Mutating a minibinder against an Actinomycetota virulence factor

The surface covered by this 66-residue minibinder spans helices, strands and loops of its target, a virulence factor from Actinomycetota. It mixes aromatic and aliphatic side chains with charged groups.

Target sequence: MSVRRRSGGPAEPQLSVIWWGDIPTQVVASHHADTVRAELHARFSTAVDRAAMRAGLAGSEDYLEQWDRRTKPCGPDLQTEVAAEVARLENDYPSSRLNDIVKAQPASRPPGPPAEQDTA

Starting binder: SYKRVRKEFRNKSGEEFVLEVDLPRDYREATEEDLRRVREKLEEGFDIIPISPRILKFLVKYLIER

Predicted structure:
């Protein structure tokens, strides 16, 4: 367990969901120095891996640019807020929806070795 | 044998992250410890990023080869 604390967290309770593209991965809630976090089921990180490989983003800065932190206010009971959001996301994203999101990525061949194919 | 790699990036929410880590000059010399160190720095900078081992290997190769 890692204790990573940010000095001077938000004055009002906030809940964040960490997304890669359209796939959620984790829920983090914070208020002042208090932080509660939970990872979603492994199927979500598996979907990110599949989507990134399918889109040809692995091994590039573009992979890092796909993640996003979406924040909203939440109630003061951070543990309850995180648990509720996890349950909501896992209910809203069954495996079939995750598979649809992965398949919506442009299919591409694996990244090839650098070559002189693009000079501009 | 090792060089300092520095990479800046920004997510869509405007959070900035600077990855700074010593890595070997040749990806074939990268060890599991090198990979773990990069993973930890990425997770630290984005709070938590669940990066798979497969994607981590590709990213470390990119960082070494630029």
């Amino acid at each position: 367990m890692s204790v990573r604390r940010r000095s001077g967290g938000p004055a009002e309770p906030q809940l964040s969901v960490i997304w890669w593209g359209d796939i959620p991965t984790q829920v983090v809630a914070s208020h002042h120095a208090d932080t509660v976090r939970a990872e979603l089921h492994a199927r979500f990180s598996t979907a990110v891996d599949r989507a990134a490989m399918r889109a040809g983003l692995a091994g590039s800065e573009d992979y890092l640019e796909q993640w996003d932190r979406r924040t909203k206010p939440c109630g003061p009971d951070l543990q309850t807020e995180v648990a509720a959001e996890v349950a909501r996301l896992e209910n809203d994203y069954p495996s079939s929806r995750l598979n649809d999101i992965v398949k919506a990525q442009p299919a591409s061949r694996p990244p090839g070795p650098p070559a002189e194919q693009d000079t501009a | 044998s090792y060089k300092r790699v520095r990479k800046e990036f920004r997510n869509k929410s405007g959070e900035e992250f600077v990855l700074e880590v010593d890595l070997p000059r040749d990806y074939r010399e990268a060890t599991e410890e090198d990979l773990r160190r990069v993973r930890e720095k990425l997770e630290e900078g984005f709070d938590i990023i669940p990066i798979s081992p497969r994607i981590l290997k590709f990213l470390v190769k990119y960082l070494i080869e630029r």

Every structure and effect described here is computed, and none is measured. All mutations are in the binder, and each mutant is built on and compared with the baseline, the best design so far.

1. Is predicted binding to the target diminished in the Lys57→Arg/Phe58→Tyr/Lys61→Arg mutant? Result: No; it is enhanced. Neither lysine has a steady partner, whereas Arg57 forms a salt bridge with target Glu116 and Arg61 hydrogen-bonds to the backbone of target Gly112. Tyr58 keeps the phenylalanine's contacts with target Met53 and Ala58, lies along Pro111 to Pro114, and bonds to the Pro111 backbone. The binder shifts, and its Tyr27 also reaches this proline-rich tail. Engaging the tail probably explains the gain, and this mutant becomes the baseline.

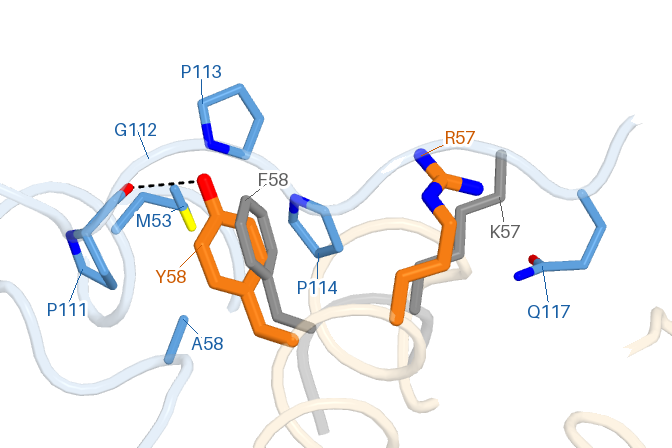
Phe58→Tyr and Lys57→Arg, with old side chains in gray, new ones in orange, and target residues including Met53, Ala58 and Pro111 to Pro114 in blue. In every panel, a dashed line is a polar contact in that particular model; only those that persist from model to model count as bonds in the text.

2. After Ser13→Arg/Asp47→Gly/Tyr62→Trp, does the binder bind the target more or less avidly? Result: Far more avidly, by prediction. Arg13 and Gly47 have no steady partners, giving up a hydrogen bond to target Asp68 and salt bridges to target Arg37 and Arg69. Trp62 covers target Gly59, Ser60 and Glu61 as tyrosine does, without the hydrogen bond to Glu61. The binder resettles, bringing its Ile48 against target Ile18 and Arg37 and its Pro50 against target Trp67. Glycine may free the loop to fit this way, though its effect is not isolated. All three mutations are carried forward.

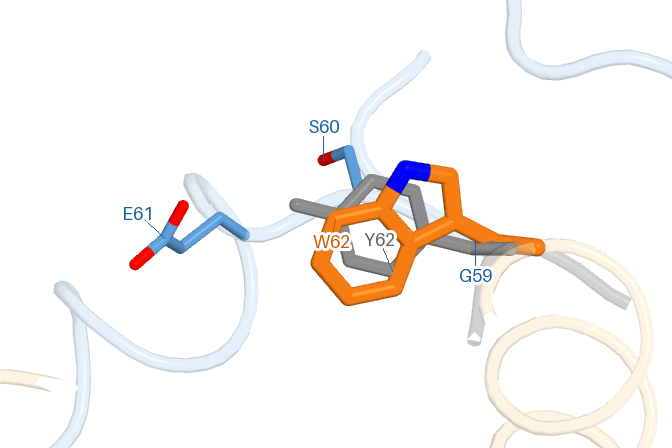
Tyr62→Trp beside target Gly59, Ser60 and Glu61.

3. Does Arg54→Tyr/Leu59→Gln cost us anything in binding to the target? Result: No, it gains predicted binding. The baseline's Arg54 only grazes target Asp49 and Met53, while Tyr54 rests against both. Gln59 keeps the leucine's contact with target Tyr63 and trades those with target Gly59 and Leu64 for a hydrogen bond to the Ser60 backbone. A broad ring and an amide plausibly suit this partly polar surface. Both join the baseline.

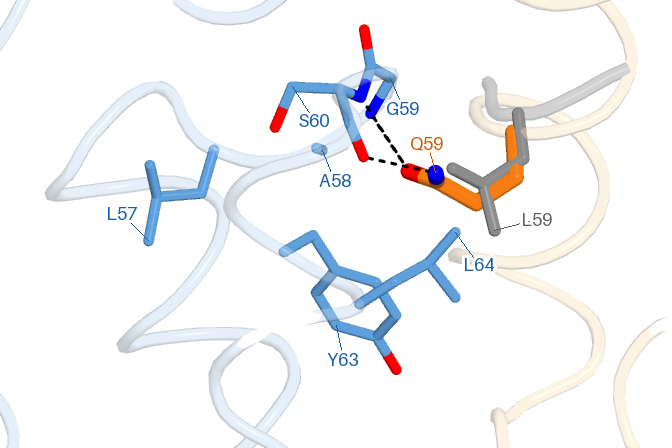
Leu59→Gln with target Gly59, Ser60, Tyr63 and Leu64.

4. What is the effect of Ile49→Val/Arg57→Ala on binding to the target? Result: Very unfavourable; modelled binding suffers greatly. Val49 still meets target Trp67, and Ala57 loses only a glancing contact with target Ala120. Elsewhere, binder Lys12 loses its hydrogen bond to the target's Glu65 backbone, and binder Ile48 leaves target Val28. The smaller valine may seat the loop less well. The baseline stands.

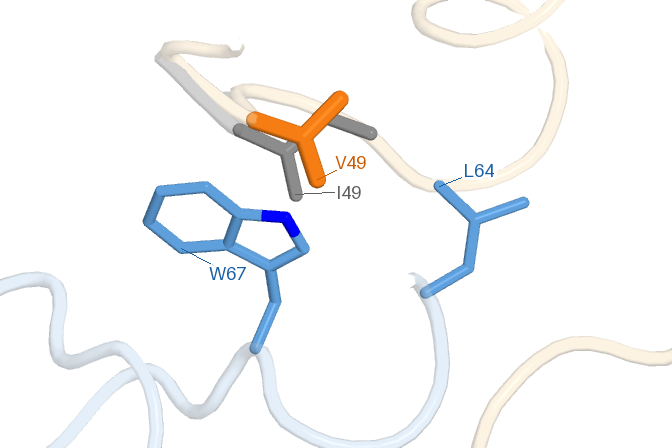
Ile49→Val near target Leu64 and Trp67.

5. Weaker or stronger: the binder with Arg28→Tyr/Arg57→Asp/Gln59→Arg? Result: Much weaker, as computed. In the baseline, Arg28 and Arg57 brush the target's tail, and Gln59 bonds to the backbone of target Ser60. The mutant cannot be placed reliably on the target, so there are no new contacts to explain the loss. It is set aside.

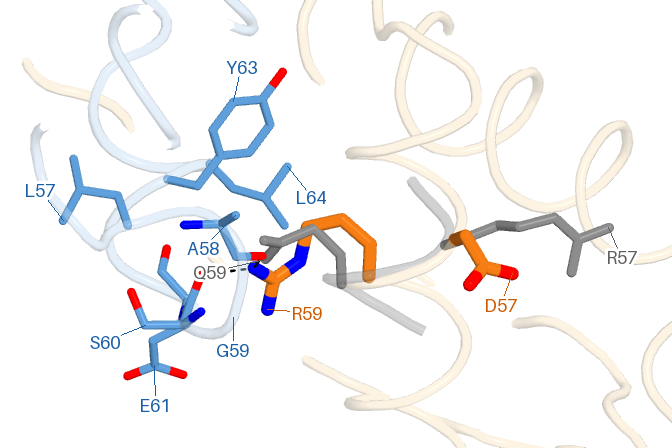
Gln59→Arg and Arg57→Asp, with target Leu57 to Glu61, Tyr63 and Leu64.

6. Is predicted binding diminished in the Lys7→His/Ile49→Thr/Tyr54→Phe mutant? Result: Yes, greatly diminished. His7 replaces a salt bridge to target Glu61 with a hydrogen bond, and Thr49 puts a more polar group against target Trp67. Phe54 retains the tyrosine's partners, but binder Ile55 loses target Met53. Lost charge pairing and poorer hydrophobic contact could both contribute. The baseline is kept.

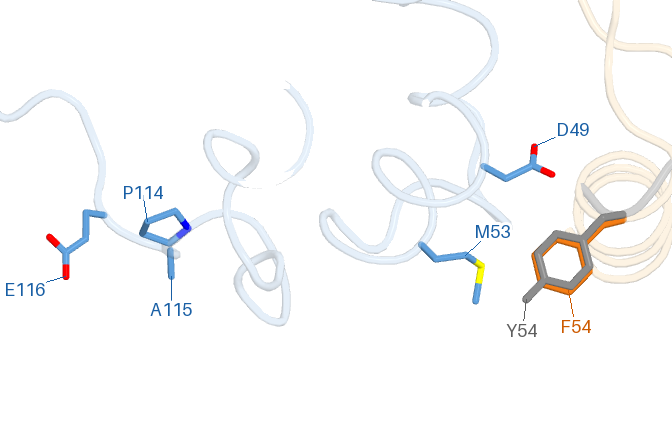
Tyr54→Phe with target Asp49, Met53 and Pro114 to Glu116.

7. After Lys7→Glu/Tyr54→Trp/Gln59→Met, does the binder bind more or less avidly? Result: Far less avidly, the prediction suggests. Glu7 loses the salt bridge to target Glu61 and may be repelled by it. Met59 touches target Gly59, Ser60 and Leu64 but lacks the glutamine's hydrogen bond, while Trp54 stays on target Asp49 and Met53. The missing polar links are a likely cause, and none of these mutations is retained.

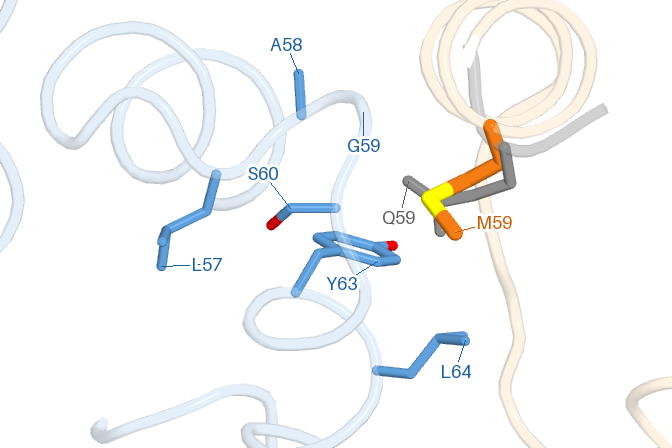
Gln59→Met beside target Gly59, Ser60, Tyr63 and Leu64.

8. Does Phe9→Met/Glu29→Thr/Ile55→Val cost us anything in binding? Result: Yes, some predicted binding is lost. Met9 keeps target Leu64 but not Glu61, and Val55 exchanges target Met53 for Ala58. Binder position 29 has no steady partner either way. The slimmer side chains at 9 and 55 may fill the interface less completely. The baseline is unchanged.

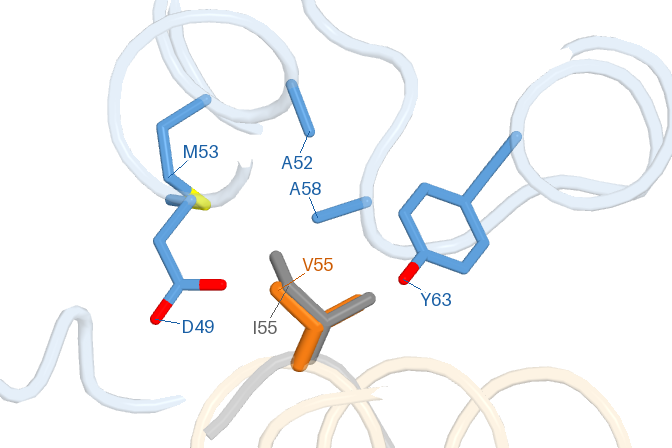
Ile55→Val among target Asp49, Met53, Ala58 and Tyr63.

9. How would you characterise the effect of Ile51→Thr/Trp62→Asn? Result: Strongly unfavourable for computed binding. Thr51 stays on target Tyr63 and adds a hydrogen bond to it, but Asn62 scarcely reaches target Gly59, where tryptophan covers Gly59 through Glu61. The new bond apparently cannot repay the lost nonpolar surface, and the mutant is dropped.

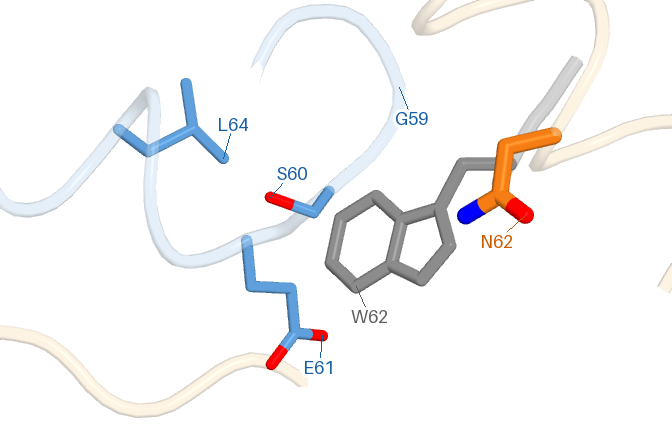
Trp62→Asn with target Gly59, Ser60, Glu61 and Leu64.

10. Weaker or stronger: the binder with Arg28→Glu/Ile48→Tyr/Trp62→Tyr? Result: Weaker, by prediction. Tyr48 keeps target Arg37 but swaps Val28 for Gln26. Tyr62 falls short of target Glu61, and Glu28 loses a faint contact with target Asp118. Binder Tyr27 gains a hold on the target's tail, seemingly too little to compensate. The baseline stays.

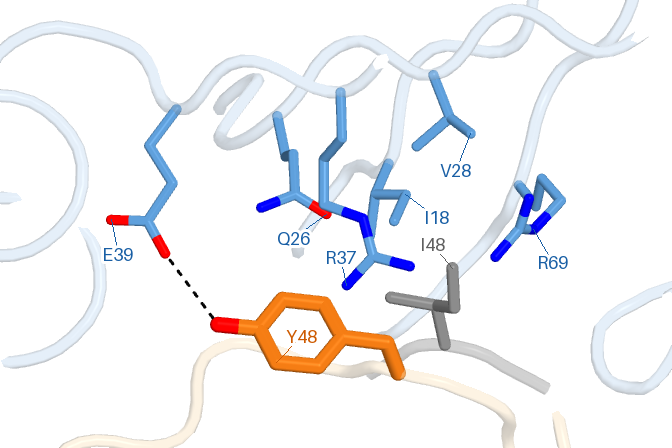
Ile48→Tyr near target Gln26, Val28 and Arg37.

11. Is modelled binding diminished in the Leu42→Phe/Ile49→Tyr mutant? Result: Yes, sharply. Phe42 meets target Leu64 as leucine does, but Tyr49 only skims target Trp67. The binder moves, its Ile48 and Pro50 leaving target Val28 and Ile18 respectively. The added bulk may unseat the loop. Neither mutation is kept.

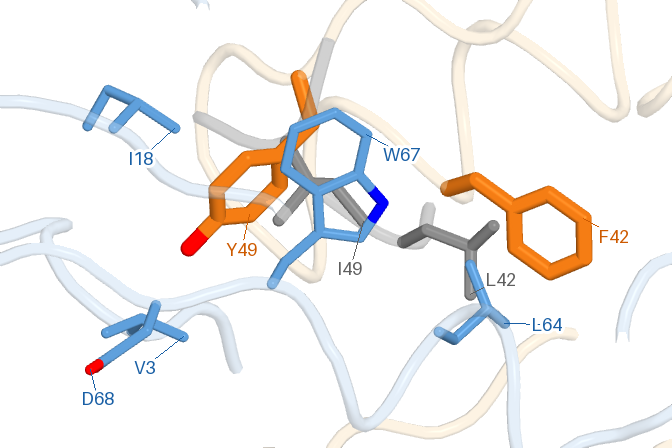
Ile49→Tyr and Leu42→Phe with target Ile18, Leu64 and Trp67.

12. After Ile49→Met/Pro50→Arg, is the target bound more or less avidly? Result: Far less avidly, as modelled. Met49 keeps target Trp67 and adds Leu64. Arg50 forms a salt bridge with target Glu39 but gives up the proline's contacts with target Ile18 and Trp67, and the binder shifts. Proline's compact, rigid ring may matter more here than a charge pair. The baseline holds.

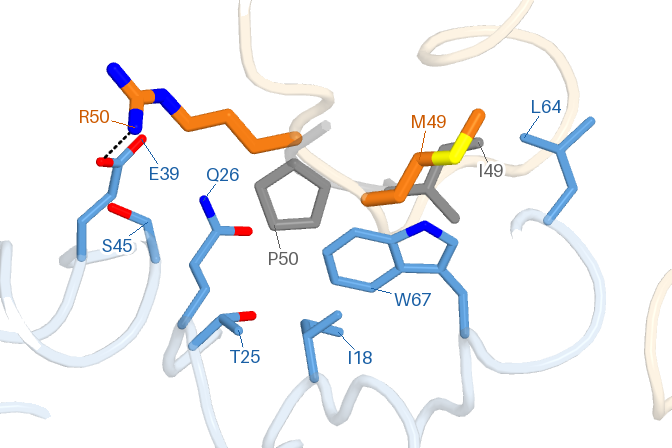
Pro50→Arg and Ile49→Met with target Ile18, Glu39, Leu64 and Trp67.

13. Does Leu42→Tyr/Ile55→Phe cost us anything in binding? Result: Yes, expected binding falls. Tyr42 remains on target Leu64, and Phe55 adds target Ala52 and Ala58 to the isoleucine's partners. However, binder Tyr54 loses target Asp49, so the larger ring at 55 may crowd its neighbour. The mutant is not adopted.

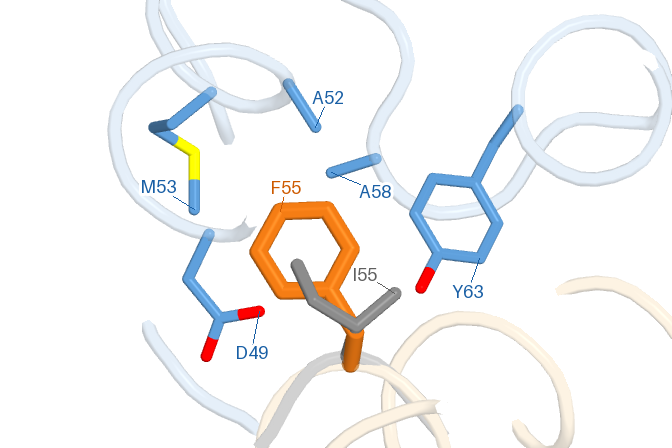
Ile55→Phe among target Asp49, Ala52, Met53, Ala58 and Tyr63.

14. What effect does Lys7→Glu/Arg28→Lys/Arg57→Leu have on binding? Result: A very unfavourable one; predicted binding suffers heavily. Where the arginines only brush the tail, Lys28 meets target Ala115 and Leu57 meets target Pro114 and Gln117. Glu7, however, again forfeits the salt bridge to target Glu61, which may outweigh these additions. The baseline remains.

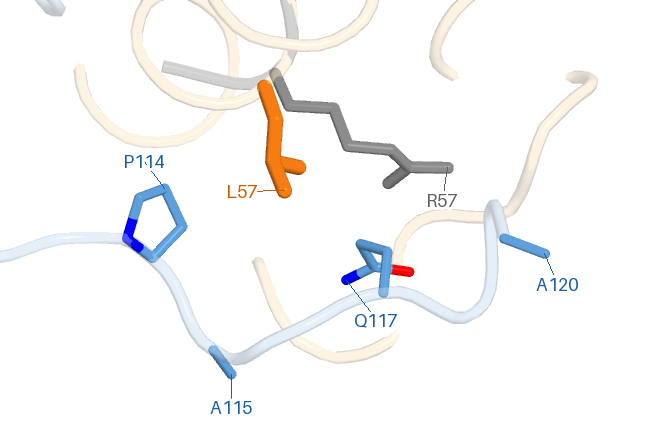
Arg57→Leu beside target Pro114, Ala115, Gln117 and Ala120.

15. Weaker or stronger: the binder with Tyr27→Gly/Pro50→Ile? Result: Much weaker in the prediction. Gly27 loses a light touch on target Asp118, and Ile50 lies against target Gln26 and Glu39 instead of Ile18 and Trp67. As with arginine at 50, leaving that hydrophobic patch is a plausible cause, although Gly27 could also loosen the binder's fold. Both mutations are discarded.

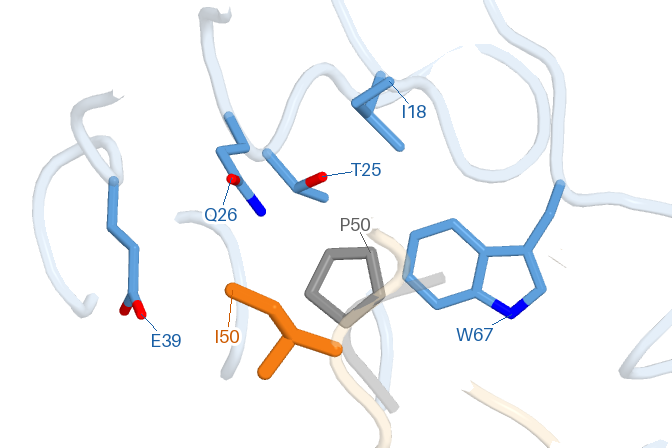
Pro50→Ile with target Ile18, Gln26, Glu39 and Trp67.

16. Is computed binding diminished in the Leu42→Trp/Trp62→His mutant? Result: Yes, by a wide margin. His62 hydrogen-bonds to the backbone of target Gly59 but no longer covers Ser60 and Glu61. Trp42 keeps target Leu64, while binder Phe9 loses target Glu61. Reduced coverage of this stretch probably contributes, and the baseline is retained.

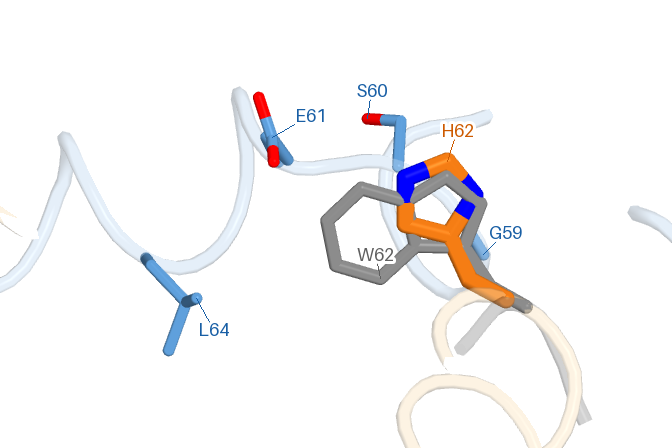
Trp62→His near target Gly59, Ser60, Glu61 and Leu64.

The best design overall is mutant 3, predicted to bind far better than the starting binder. It carries Ser13→Arg/Asp47→Gly/Arg54→Tyr/Lys57→Arg/Phe58→Tyr/Leu59→Gln/Lys61→Arg/Tyr62→Trp.

Final binder: SYKRVRKEFRNKRGEEFVLEVDLPRDYREATEEDLRRVREKLEEGFGIIPISPYILRYQVRWLIER

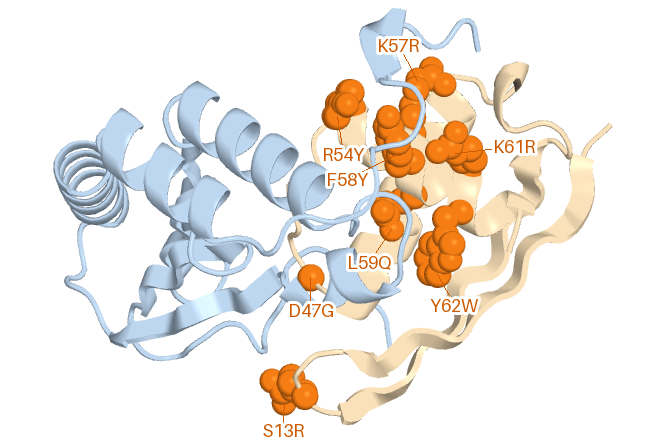
The final complex, with the target in pale blue, the binder in pale orange and side chains that differ from the start as orange spheres.

Because the mutations come in groups, preferences at single positions are inferences. On the binder's second helix, the predictions favour tyrosines at 54 and 58 and a medium-sized Ile55 around target Met53, with Tyr58 also bonding to the tail's backbone. They favour an amide at 59 for the backbone of target Ser60, and a broad tryptophan at 62 over target Gly59 to Glu61.

In the binder's preceding loop, they favour Gly47 followed by nonpolar Ile48, Ile49, Pro50 and Ile51, which together cover target Ile18, Val28, Tyr63 and Trp67. Binder Ser52 bonds to target Asp49, binder Lys7 pairs with target Glu61, and binder Phe9, Leu42 and Phe46 gather on target Leu64.

The predictions argue against removing the binder's positive charge at 7 or 57, replacing its Ile49 or Pro50, resizing 55, shrinking 62, or placing aromatic rings at 42. In these mutants, a new hydrogen bond or salt bridge does not appear to make up for losing the snug fit of binder Pro50 or Trp62.